# A nanobody against a bacterial ArsR family transcriptional regulator

The starting design is a 122-residue nanobody that sits against a bacterial ArsR family transcriptional regulator using all three CDR loops.

Target sequence: MSKEEKIMTLHPQGKAGVNILKRRYDFIKDFFLKIVQEHGTITFEKLGDMAVDQLTESFDGKVLWYIVTVKLDLEVRGIIERIPKTSPHQLRMKN

Starting design: EVQLQASGGGLVQAGGSLRLSCAASGSILGMLPMAWYRQSPGKERELVAKSFDGSTEYADSVKGRFTISNDAAKNTVDLQMNSLKPEDTAVYYCNALVFYRSGGDLLTEDVWGQGTQVTVSS

Backbone model:
Amino acid sequence: MSKEEKIMTLHPQGKAGVNILKRRYDFIKDFFLKIVQEHGTITFEKLGDMAVDQLTESFDGKVLWYIVTVKLDLEVRGIIERIPKTSPHQLRMKN
Amino acid sequence: EVQLQASGGGLVQAGGSLRLSCAASGSILGMLPMAWYRQSPGKERELVAKSFDGSTEYADSVKGRFTISNDAAKNTVDLQMNSLKPEDTAVYYCNALVFYRSGGDLLTEDVWGQGTQVTVSS
Repeated sequence: MSKEEKIMTLHPQGKAGVNILKRRYDFIKDFFLKIVQEHGTITFEKLGDMAVDQLTESFDGKVLWYIVTVKLDLEVRGIIERIPKTSPHQLRMKN
Repeated sequence: EVQLQASGGGLVQAGGSLRLSCAASGSILGMLPMAWYRQSPGKERELVAKSFDGSTEYADSVKGRFTISNDAAKNTVDLQMNSLKPEDTAVYYCNALVFYRSGGDLLTEDVWGQGTQVTVSS
């Protein structure tokens, strides 16, 4: 384990992501995927609200900033997907 | 609907300082990575500085002279420019990925400010 290890997140359309601490990325990713898996489908807004409610006291960054950043990364990596033609948009695990 | 407003440009003598500021207009939850770009006549727009949650990145030509900072409470990003050189003359543009709520959704948008002129005289 690196004491200062970072990860460059992916961004849609080939744009540059952000270089963030891997421990923060992993923490948010683990939460994100747990919630999506438990619900099967969930709106992005509801997931964000749950994250703020549950993580604000324990996470050492601005929760919604990381939730948005990791969501984009997981979509580009093909781990989660937006369900087509939904409004508000809904997320699920990508097979 | 969301706009970025850049300010703080102007005319300054070489060796001087300026502070640029960029603020989002409209109801937003925040801005993900915030950046300053610049464009000199006859050249392509180039990244000057980028910031995300305490992580910063600078063009080699401005390292040690420019400092990017942000205020999440005010949804602003500033660029402190010290030891200015005539070569820093350009239009400076702020850029951010803005996120906000609309219609029960959490949306993101890549937004650019209109630019502010910085002119450094010798």

Numbering is sequential along each chain and follows no antibody scheme. Binder L32, F52 and F99 gather around target W65, on a helix that also presents L64, Y66 and V68. Nearby, binder D53 forms a salt bridge with target R24, while CDR3 pairs R101 with target E45 and D49, and D110 with target K15. All structures and effects on binding described here are computed, not measured.

## Design 1: L32P and F52Y

The starting design is the first baseline. Its L32, in CDR1, rests on target W65 and V68, and its F52, in CDR2, on V18, I20, W65 and Y66. Changing them to proline and tyrosine is predicted to be very damaging. No reliable pose emerges. Proline may distort CDR1, but the two changes cannot be separated here.

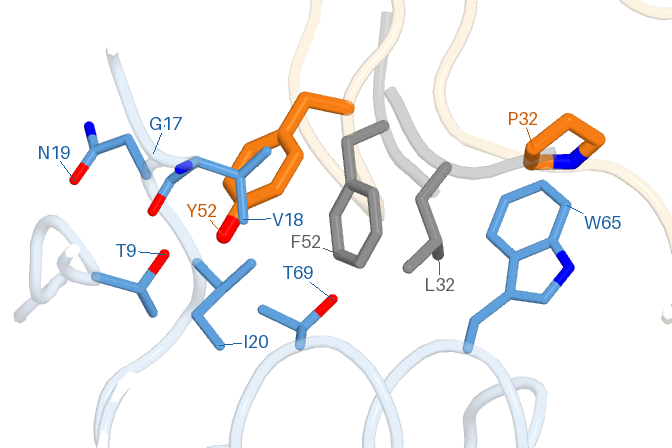
L32P and F52Y laid onto the baseline pose near target V18, N19 and W65, with old side chains gray, new ones orange and target residues blue. Each close-up shows one of several predicted models, with close polar atoms joined by dashes; the description keeps to bonds found in a majority of the models.

## Design 2: G104S

Serine replaces G104, a CDR3 residue that only grazes target E45 and P88. The calculation strongly disfavors the change and cannot place the binder with confidence. The loop may need a backbone shape that glycine adopts easily, or may lack room for a side chain.

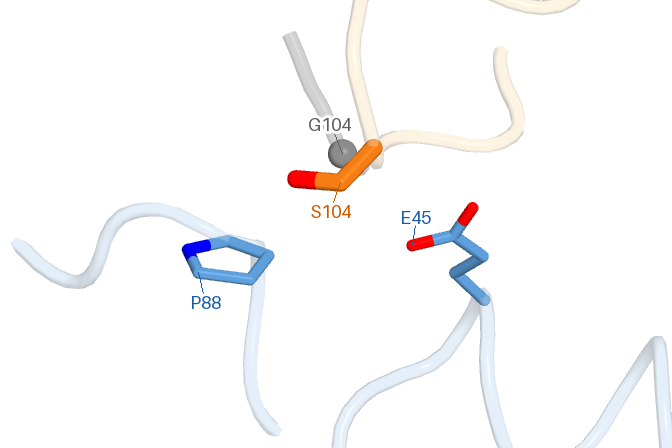
G104S beside target E45 and P88.

## Design 3: F52I

Binder F52, lying against target V18, I20, W65 and Y66, becomes isoleucine. Computed binding goes down sharply, and the pose is uncertain. Hydrophobicity alone seems insufficient, perhaps because a shorter, branched side chain cannot fill the space of a flat ring.

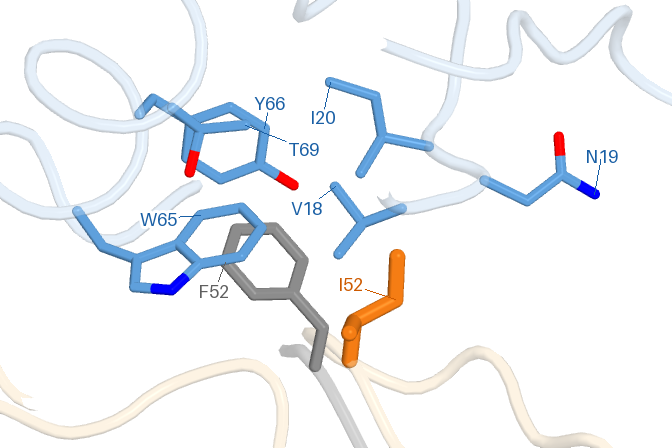
F52I among target V18, I20, W65 and Y66.

## Design 4: D53W and D105G

Binder D53 pairs with target R24, touches W65 and hydrogen-bonds to Y66. Binder D105 touches target P88 and hydrogen-bonds to the backbone and side chain of H89. Replacing them with tryptophan and glycine is predicted to be very harmful, and leaves no dependable pose. Both changes remove a polar anchor, so either could be responsible.

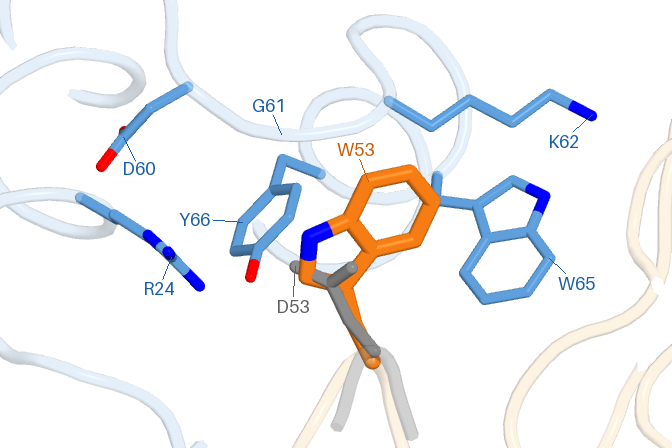
D53W laid onto the baseline pose near target R24, W65 and Y66.

## Design 5: L29I and F52Y

Binder L29, which brushes target L64, becomes isoleucine, and binder F52, against target V18, I20, W65 and Y66, becomes tyrosine. The pair is predicted to be tolerated, with no clear gain, so the starting design remains the baseline.

I29 settles against target L64. Y52 keeps V18 and W65, gives up I20 and Y66, and meets N19, hydrogen-bonding to its backbone. The backbone of binder L32 also gains a hydrogen bond to target W65. These gains and losses may cancel. Since tyrosine can fit at position 52, proline is the likelier cause of the result in design 1.

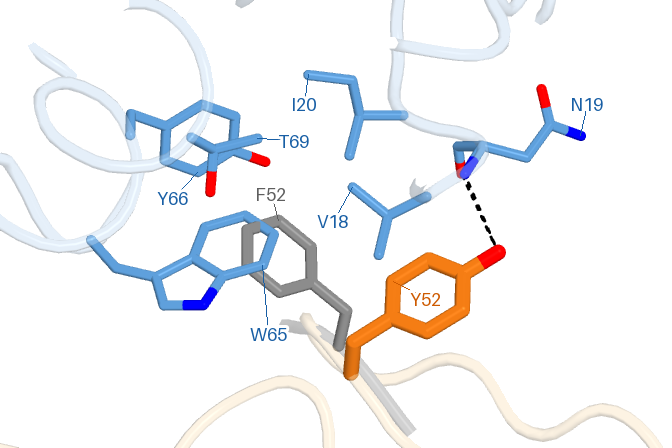
F52Y with target V18, N19, I20, W65 and Y66.

## Design 6: F52Y and F99Y

Two binder phenylalanines become tyrosine: F52, which contacts target V18, I20, W65 and Y66, and F99 in CDR3, which covers target L64, W65 and V68. The modelled interface improves, and this design becomes the baseline.

Y52 again touches V18, N19 and W65 and hydrogen-bonds to the N19 backbone, while Y99 keeps the partners of F99. Tyrosine preserves ring packing while adding a hydroxyl, which plausibly suits the exposed strand backbone near position 52. The comparison with design 5 hints that F99Y contributes, but neither change is tested alone.

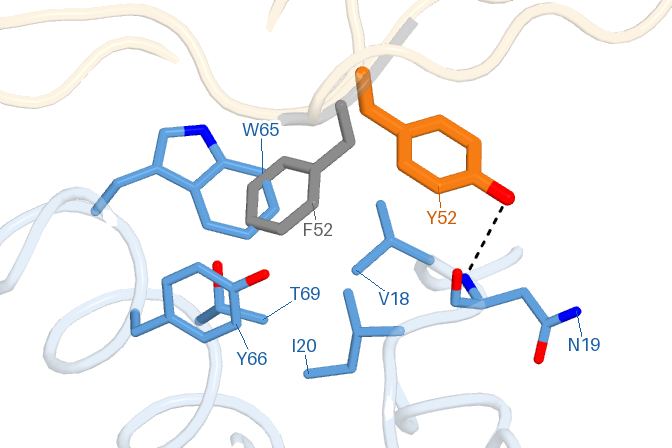
F52Y near target V18, N19 and W65.

## Design 7: L32I

Binder L32, in contact with target W65 and V68, changes to its isomer isoleucine. This is predicted to be advantageous and is carried into the baseline. I32 retains both partners and adds target T69. Branching closer to the backbone probably fits this face of the helix more snugly.

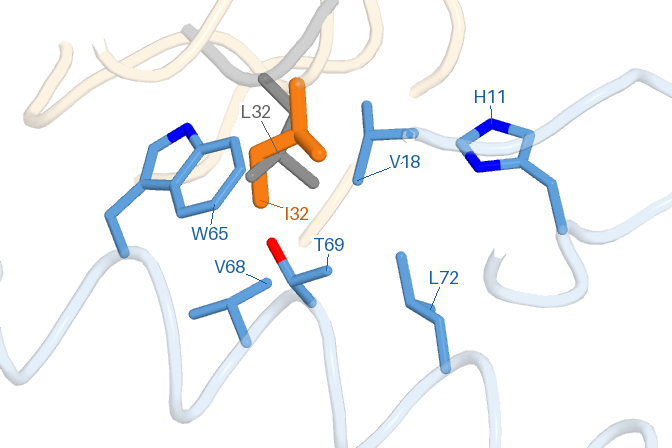
L32I facing target W65, V68 and T69.

## Design 8: I32A

Alanine takes the place of binder I32, which spans target W65, V68 and T69. The modelled interface deteriorates greatly, and I32 stays. A32 reaches only W65. Binder M31 loses its backbone hydrogen bond to W65 and binder L97 leaves target H11, although binder T108 picks up V68. The bulk at position 32 seems to help seat the surrounding loops.

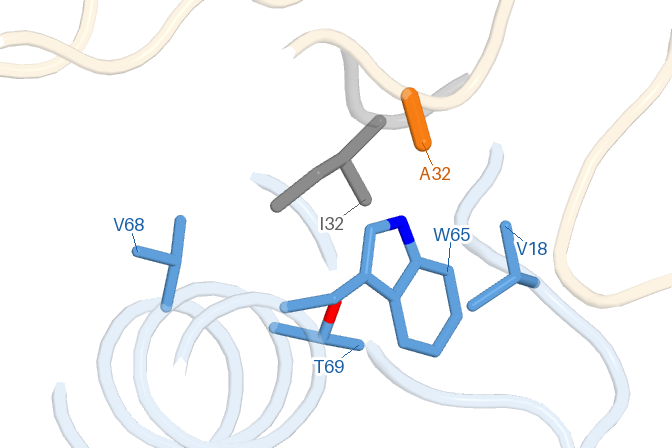
I32A beside target W65, V68 and T69.

## Design 9: M31P

M31 in CDR1, whose backbone hydrogen-bonds to target W65, becomes proline. Computed binding goes down steeply, with no trustworthy placement of the binder. Proline lacks an amide hydrogen and restricts the backbone, and either property could disrupt the way this loop meets W65.

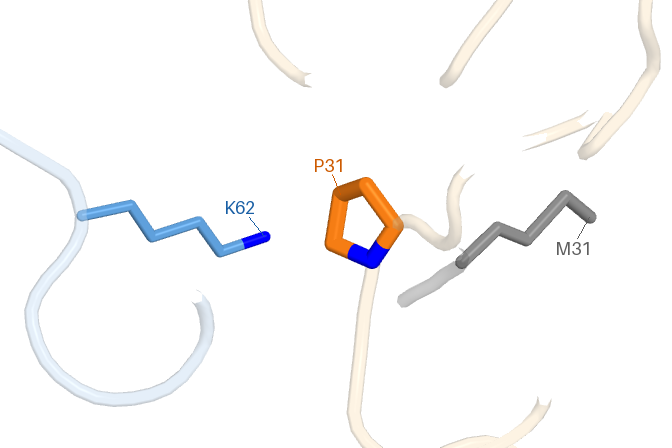
M31P laid onto the baseline pose near target K62.

## Design 10: I32H and D105H

Histidine replaces both binder I32, which rests on target W65, V68 and T69, and binder D105, which holds target P88 and H89. The pair is heavily disfavored by the calculation, and no clear pose is found. A polar ring may fit poorly on the largely hydrophobic helix face, and H105 may fail to reproduce the aspartate's hydrogen bonds. Their separate effects are unknown.

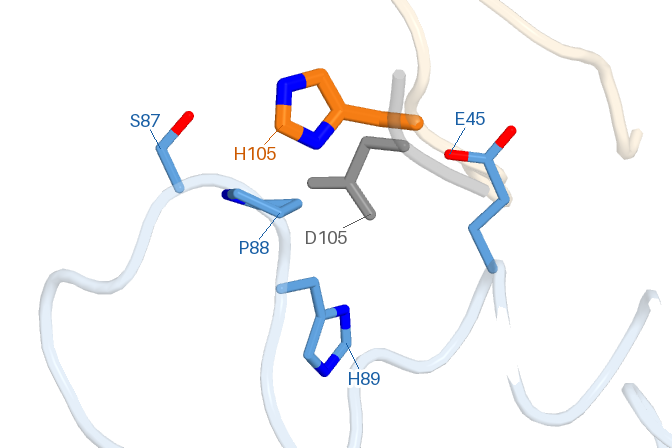
D105H next to target E45, P88 and H89.

## Design 11: N95Y

N95, at the base of CDR3, makes only glancing contact with target K15. Changing it to tyrosine is predicted to be harmful, so the baseline stands. Y95 lies against K15 and hydrogen-bonds to target H11, and binder D110 also gains a hydrogen bond to H11. These added contacts do not explain the decline.

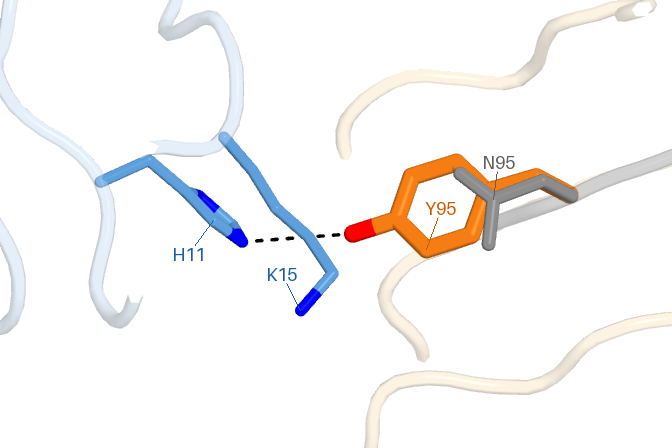
N95Y with target H11 and K15.

## Design 12: D53H

Binder D53, which forms a salt bridge with target R24 and contacts W65 and Y66, becomes histidine. The change is predicted to be severely damaging. H53 still touches both aromatic residues and hydrogen-bonds to Y66, but the salt bridge is gone. Losing the negative charge near R24 is a likely cause, though added bulk could also matter, as it could for D53W.

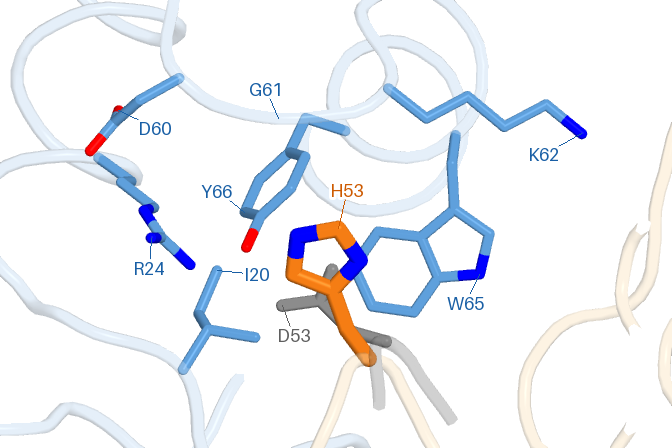
D53H among target R24, W65 and Y66.

## Design 13: L97G and R101L

In CDR3, L97 touches target H11 and L72, and R101 pairs with target E45 and D49. With glycine and leucine in their respective places, computed binding goes down a long way and the pose is unresolved. One change removes hydrophobic packing and the other a charge that complements an acidic patch, so either or both may be to blame.

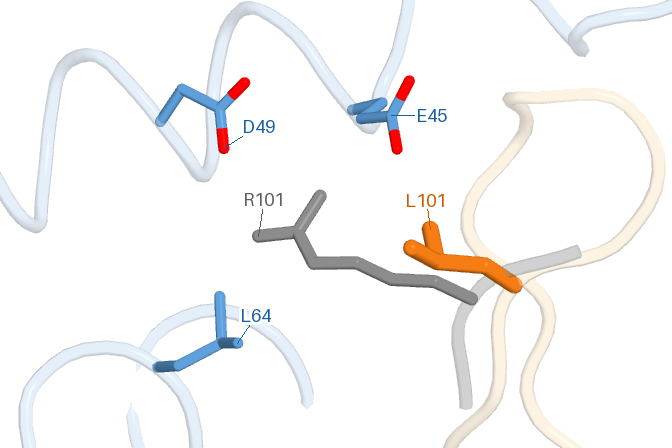
R101L laid onto the baseline pose near target E45, D49 and L64.

## Design 14: Y99L

Binder Y99, whose ring covers target L64, W65 and V68, changes to leucine. The modelled interface deteriorates badly. L99 keeps only L64. Binder I32 also loses target V68 and T69, and binder M31 its hydrogen bond to W65, while binder T108 gains V68. The ring appears both to cover the helix and to support CDR1 against it.

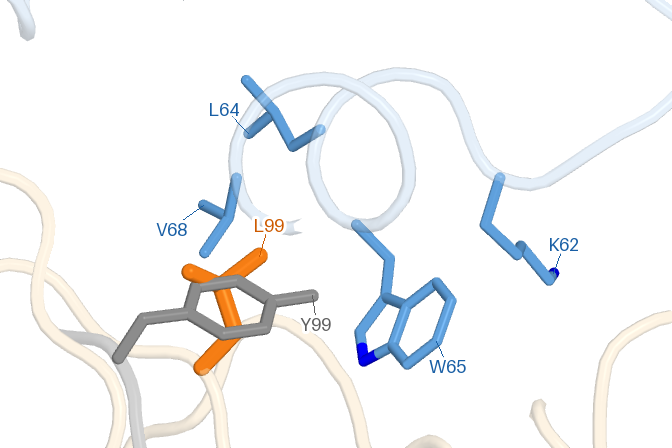
Y99L facing target L64, W65 and V68.

## Design 15: P33Y

Tyrosine replaces P33, a CDR1 residue that sits on target V18. The change is favored by the calculation and joins the baseline. Y33 keeps V18 and extends to target H11, and the backbone of binder I32 gains a hydrogen bond to W65. In exchange, binder I32, Y52 and L97 lose contact with target T69, W65 and L72, respectively. The larger ring probably covers the target's strands better, and removing proline may let CDR1 adjust.

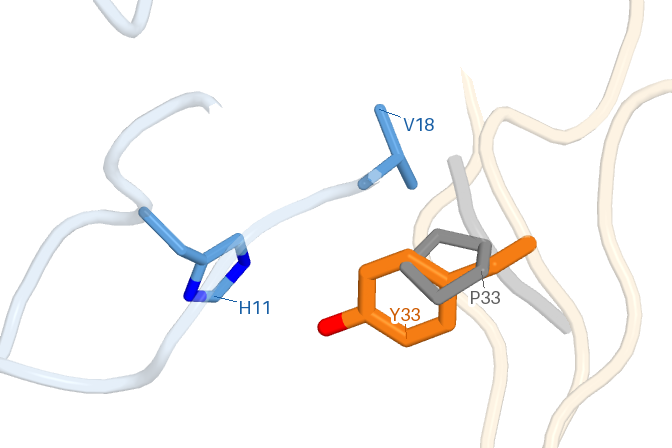
P33Y beside target H11 and V18.

## Design 16: S55L and L106I

S55 in CDR2, which skims target K6, becomes leucine, and L106 in CDR3, which leans on target F44 and E45, becomes isoleucine. The pair is predicted to be harmless but brings no clear benefit, and is not carried forward. L55 only brushes K6 and N19, while I106 keeps its partners and adds target L64. A peripheral change and a conservative one plausibly leave the fit much as it was.

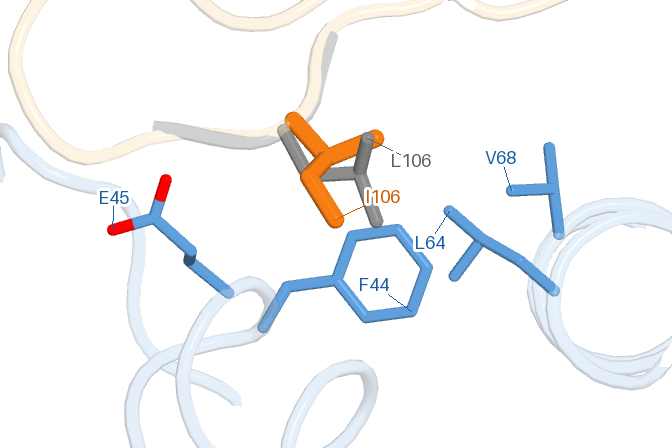
L106I near target F44, E45 and L64.

## The final design: L32I, P33Y, F52Y and F99Y

Design 15 is the best overall, and its predicted binding is far better than that of the starting design. Its interface is modelled with confidence.

Final sequence: EVQLQASGGGLVQAGGSLRLSCAASGSILGMIYMAWYRQSPGKERELVAKSYDGSTEYADSVKGRFTISNDAAKNTVDLQMNSLKPEDTAVYYCNALVYYRSGGDLLTEDVWGQGTQVTVSS

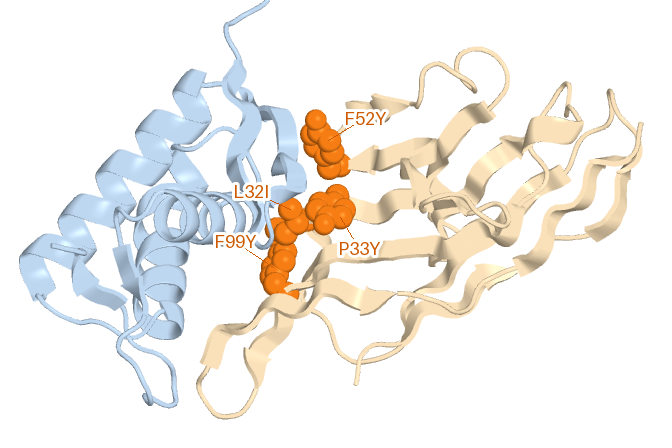
The whole final complex, with the target pale blue, the binder pale orange and the side chains that differ from the start as orange spheres.

## What this target wants from a binder

The predictions favor close hydrophobic cover of the target helix around W65 and V68. Binder position 32 does best with isoleucine among the residues tried, and position 99 with an aromatic ring. The CDR1 backbone at positions 31 and 32 adds hydrogen bonds to W65. Over target H11, V18 and N19, the calculation prefers aromatic side chains at binder positions 33 and 52, both tyrosine in the final design.

Around this core, the predictions favor keeping the binder's charged residues. R101 complements target E45 and D49, and D105 hydrogen-bonds to H89, although both are changed only in pairs. D110, which is never varied, pairs with target K15. Aspartate is preferred at binder position 53, though the final model shows it on W65 and Y66 without the earlier salt bridge to R24.

The changes to avoid, by these predictions, are proline at position 31 and probably 32, a small residue at 32, aliphatic replacements for the rings at 52 and 99, histidine at 53 and serine in place of G104. Tyrosine at 95 is also disfavored despite its extra contacts, so touching more of the target does not by itself improve computed binding.